Shaping a nanobody against a mycobacterial protein

A histidine sits in a surface loop of the Mycobacterium protein MymaA.19257.a.B3, near helices bearing leucines and aspartates. What should a nanobody offer such a site?

The target: MAHHHHHHKLGERVSRTEMTDVTPAQLGETKVRVLNASGRGGQAADVAGALKDLGFTQPTAANDPVYADTRLDCQGQIRFGTAGQATAAAVWLVAPCTELFNDGRADDSVDLVLGTDFTTLAHNDDIDAVLSSLRPGATQPPDPTLIAKIHASSC

The starting nanobody: QVQLQESGGGLVQPGGSLRLSCAASGRISLFSILGWFRQAPGKGREFVASIAGARGNADYTDSVKGRFTISRDNAKNTMYLQMNNLKPEDTATYYCARAKEISRSRSPENYGHWGQGTQVTVSS

This is the structural model for those sequences.
């Protein structure tokens, strides 16, 4: 029961199977905020910088208002509304062990919330290949088989 | 396995310029962070510059800002350091390296796959 009451504030959990079928957004068309719920100062800024280096559009960093007085005891969460689900799918490629929540927001912004178990963004050859298809000038769509492989073997 | 090799060092007068190259054997991901470090005798390796991402976002130590430019040619698998307005304090062995992670760091321990170094000497 540990985190059950926070799920109601965060809306509906999205299944990994459902999210695997969402085509990730182009990285240059994303609106991402990194929120610190880990208790480690500066971590959100470092992760936002890493997302920017990968090609995400101007990510920002702040403390998480939901976990302002406590810590999130997991890897993290991705919070989004239906309009932002493609951006959430892109973030999920590099944070594949996070929980996914549709919080009912109307805009296409996405929050990546860092928990106490978060270490670094995930990166490997499969992730690199999918990210390359999400850059300006890519000629091939993201490969759904690679996306499924990324999420079948992580966590 | 990636191996890195520096070239382009030499002896130059103060105010002069050099261009260092770092050639990689083997494929380096577009998303890898590549960096230049330098080491003067009796000192540890000091961060000079790094370049990350497909857009070539660069980071520089303060003492080289405006004088040094890091760049990367992914088609040639090569990174460059253009060094202008060189000063005697720039004298060092310069090393190229690849970061272990996709998060930026100025700390040498967060870099692996080091080159052998190339000497830059700035003297009149």

All structures and binding effects here are predicted by computation, and none is measured. Numbering runs sequentially along each chain, without an antibody scheme. Each round modifies the best design so far, called the reference.

Does L30→I, in the nanobody's CDR1 loop, make a stronger or weaker binder? Stronger, by prediction. The starting design has no reliable placement, whereas the variant docks with I30 against the target's R135. Isoleucine's branching may suit that spot. It becomes the reference.

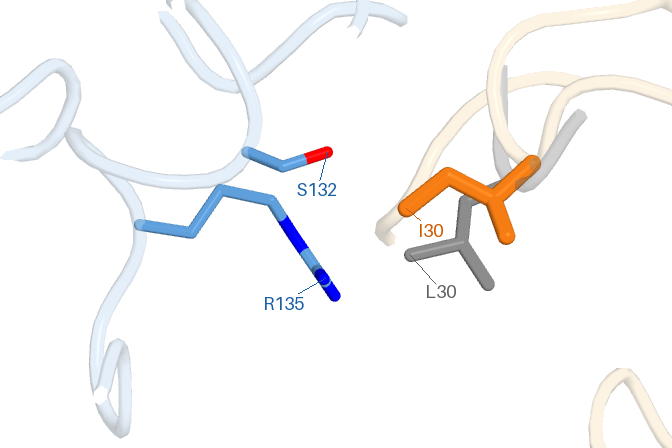
L30→I near target S132 and R135, with the old side chain gray, the new one orange and target residues blue. In every panel, a dashed line is a polar contact in that particular model; only those that persist from model to model count as bonds in the text.

With I30→Y, would the complex be more or less stable? Far less stable in the model. Isoleucine rests on target R135, but the tyrosine variant finds no convincing position, perhaps because the ring is too bulky. I30 stays.

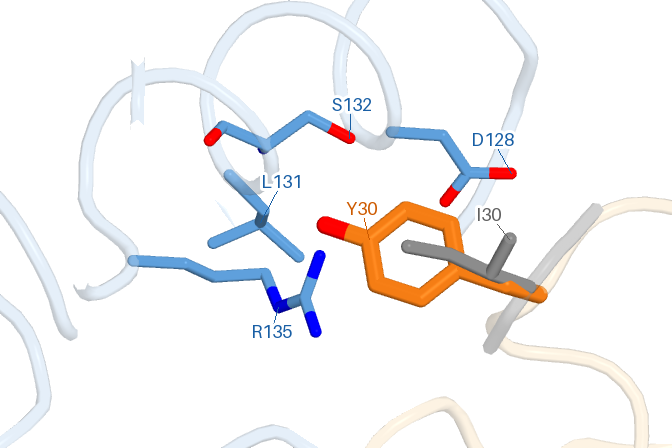
I30→Y, overlaid on the earlier pose, near target D128, L131, S132 and R135.

What do F31→G in CDR1 and A54→V and R55→K in CDR2 do to binding strength? Predicted strength falls sharply. In the reference, F31 covers target L54, D128, L131, S132 and R135, while A54 and R55 hydrogen-bond to the backbone of target D53 and G55, respectively. The variant cannot be placed reliably and is dropped. Losing the ring is a plausible cause, though not an isolated one.

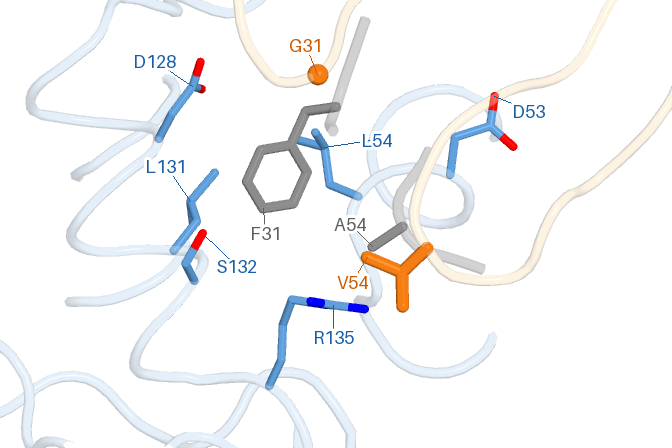
A54→V and F31→G, overlaid on the earlier pose, near target D53, L54, L131 and R135.

Do A54→V, R55→S and, in CDR3, I102→Y give a stronger or weaker binder? A much stronger one is predicted. I102 touches target L54, L121 and H123; tyrosine adds V94, A122 and I127 and hydrogen-bonds to D128, apparently suiting a greasy pocket with a polar rim. V54 now leans on target L54, and S55 trades target G55 for a hydrogen bond to D53. The binder's K100 also gains a backbone hydrogen bond to H123, and its E101 meets T120. All three substitutions carry forward, sharing the credit.

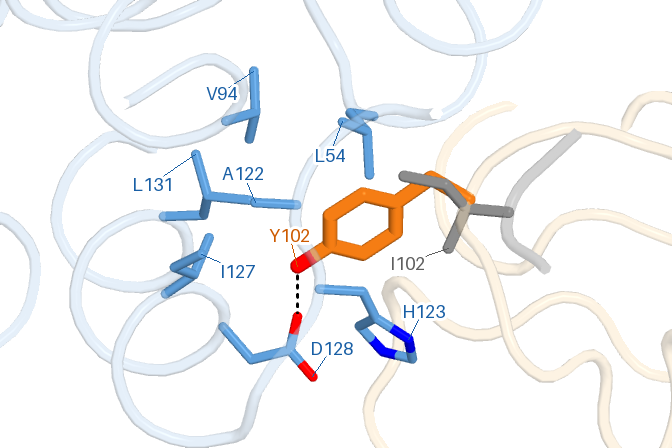
I102→Y among target L54, V94, H123, I127 and D128.

Would F31→M leave the complex more or less stable? Less stable, as modelled. Methionine keeps target L54, D128 and L131 but loses S132 and R135, suggesting that it covers this patch less fully than the ring. The reference stands.

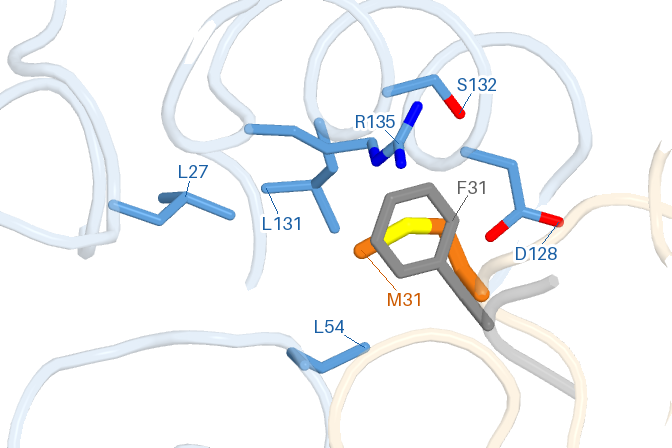
F31→M near target L54, D128, L131, S132 and R135.

How do F31→Y and CDR3's K100→T and E101→L affect binding strength? Computed strength drops steeply. Y31 keeps phenylalanine's contacts and adds hydrogen bonds to the backbone of target L131 and S132. T100 retains the backbone bond to H123, and L101 still touches T120. These contacts do not explain the loss, and the set is discarded.

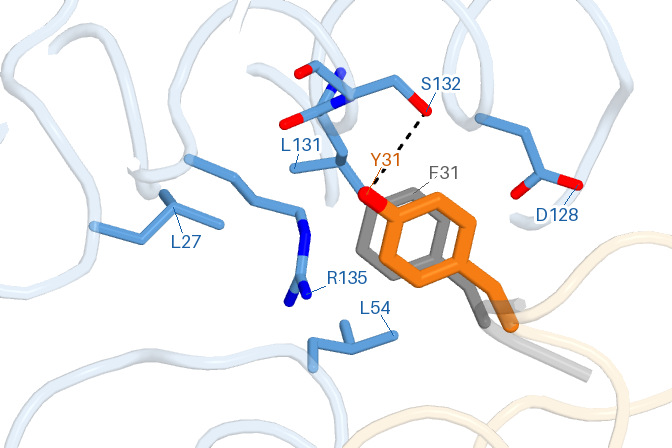
F31→Y near target L54, L131, S132 and R135.

Is a variant with V54→A and Y102→I stronger or weaker? Far weaker, the prediction says. Alanine still touches target L54, but isoleucine gives up V94, A122, I127 and the D128 hydrogen bond, and the binder's K100 loses its bond to H123. S55 alone evidently cannot sustain the earlier gain, so V54 and Y102 remain.

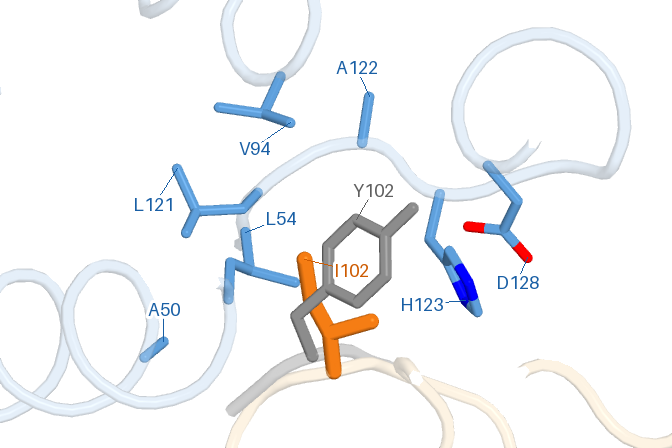
Y102→I near target L54, V94, A122, H123 and D128.

If F31→M and S32→R enter CDR1 together, is the complex more or less stable? It is predicted to be more stable. S32 only grazes target H123, whereas R32 forms a salt bridge with D128. M31 keeps phenylalanine's partners except R135. Elsewhere, binder E101 gains a hydrogen bond to T120, S29 loses one to D128, and Y102 exchanges A122 for L131. Since methionine alone hurts, arginine probably supplies the gain. Both join the reference.

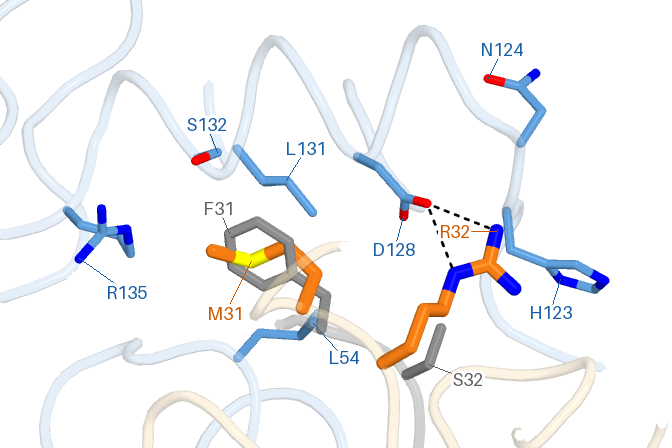
F31→M and S32→R near target L54, H123, D128 and L131.

What is the effect of S29→R in CDR1 with E101→N? Expected binding strength decreases. R29 lies against target D128, as serine does, without forming a salt bridge. The shorter N101 keeps H123 but loses its hydrogen bond and packing with T120, which may account for the decline. Neither is kept.

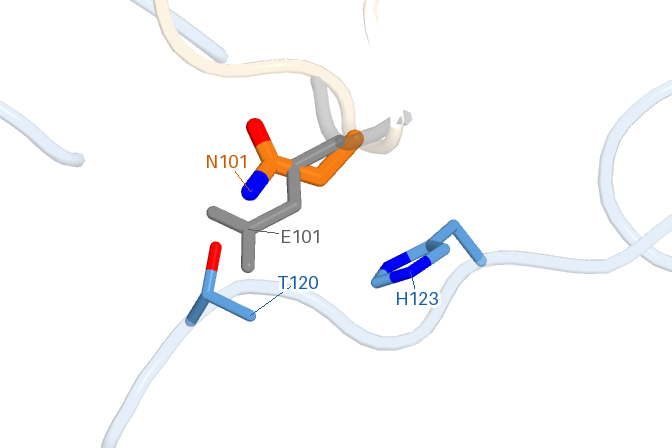
E101→N beside target T120 and H123.

Do S55→R and CDR3's R104→A make the binder stronger or weaker? Weaker, in the computation. R55 replaces serine's hydrogen bonds to target D53 with a salt bridge, but approaches the likewise positive K52. A104 forfeits arginine's own bridge to D53. Either could be costly, and the reference holds.

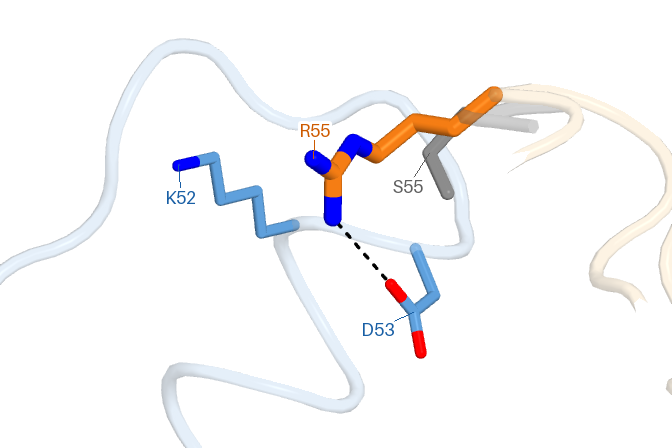
S55→R beside target K52 and D53.

Would N57→R in CDR2 make the complex more or less stable? About equally stable, by prediction. A hydrogen bond to target D53 becomes a salt bridge, but the new charge sits near target K52, so attraction and repulsion may cancel. N57 stays.

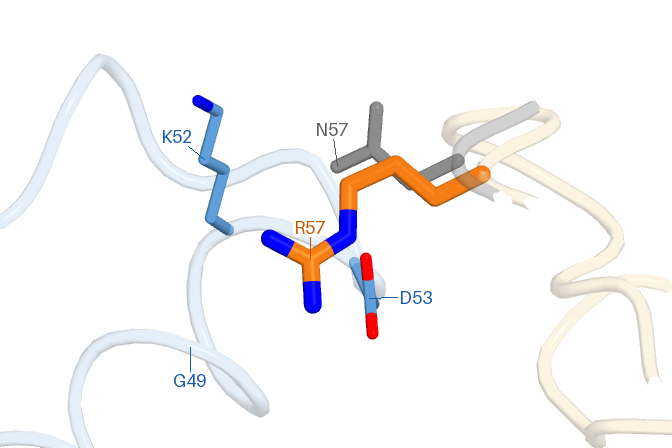
N57→R near target G49, K52 and D53.

What happens to binding strength with S55→T, Y102→K and S103→A? It falls heavily in the model, with no dependable docking. In the reference, S55 bonds to target D53, Y102 fills the pocket, and S103 merely brushes D46, A50 and T120. A charged lysine in that greasy pocket is a likely culprit, though not tested alone. All are rejected.

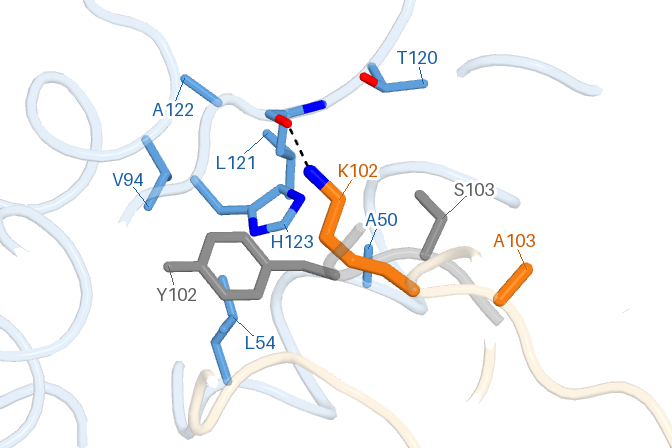
Y102→K and S103→A near target A50, L54, V94, T120 and H123.

Is the I30→D variant a stronger or weaker binder? Weaker, as predicted. Aspartate forms a salt bridge with target R135 in place of isoleucine's packing. An exposed ion pair may not repay the cost of shedding water, and I30 remains.

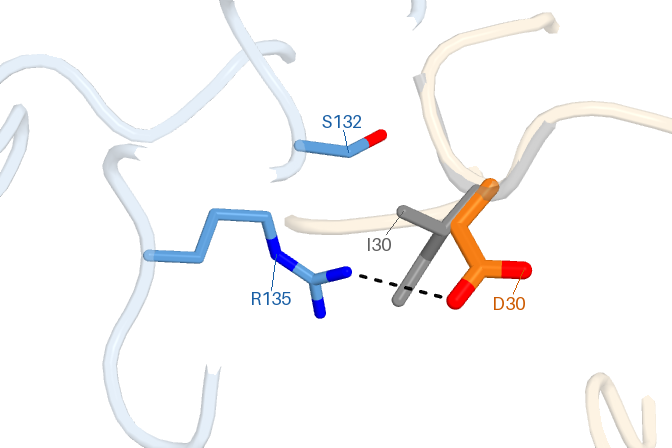
I30→D beside target S132 and R135.

With V54→F, S55→N and Y102→G, is the complex more or less stable? Much less stable, by computation. The reference's contacts with target L54, D53 and the pocket give way to an uncertain placement. Glycine would leave the pocket empty, though the CDR2 substitutions may also contribute. None carries forward.

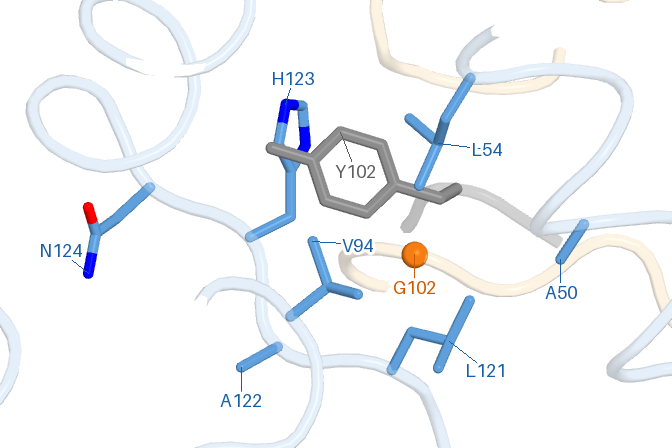
Y102→G near target L54, V94, L121 and H123.

How does R104→Y affect binding strength? Predicted strength plunges. Arginine bridges to target D53, while the tyrosine variant has no trustworthy binding position. Lost charge, a poorly fitting ring or both may be responsible, and R104 stays.

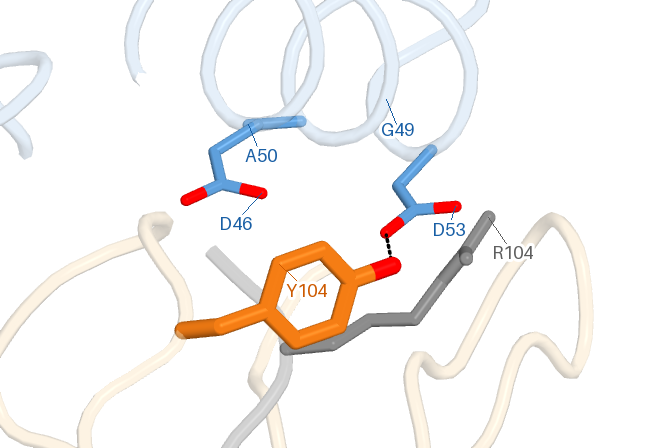
R104→Y near target D46, G49, A50 and D53.

The best design overall carries L30→I, F31→M, S32→R, A54→V, R55→S and I102→Y. It docks confidently and is predicted to bind far better than the start.

Its sequence: QVQLQESGGGLVQPGGSLRLSCAASGRISIMRILGWFRQAPGKGREFVASIAGVSGNADYTDSVKGRFTISRDNAKNTMYLQMNNLKPEDTATYYCARAKEYSRSRSPENYGHWGQGTQVTVSS

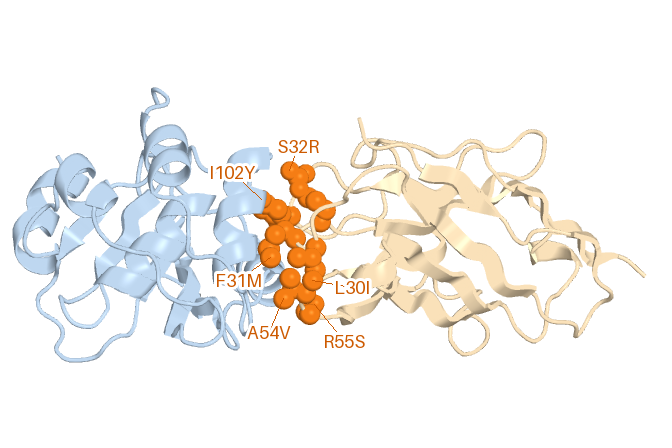
The final complex, target pale blue and binder pale orange, with side chains that differ from the start as orange spheres.

What, then, does this target want? The predictions favor tyrosine at binder position 102, filling the pocket of target L54, V94, H123, I127 and L131 while hydrogen-bonding to D128. Around it they favor nonpolar packing: I30 on target R135, V54 on target L54, and a sizeable side chain at 31, with methionine succeeding only alongside R32. Binder R32 and R104 pair with target D128 and D53, the small polar S55 and N57 also hold D53, and E101 reaches T120.

The predictions disfavor tyrosine or aspartate at 30 and tyrosine at 104. Every variant that replaces Y102 also fares badly, though each carries other substitutions. Extra positive charge near target K52 brings no predicted gain, and a new salt bridge or hydrogen bond alone does not guarantee a better design.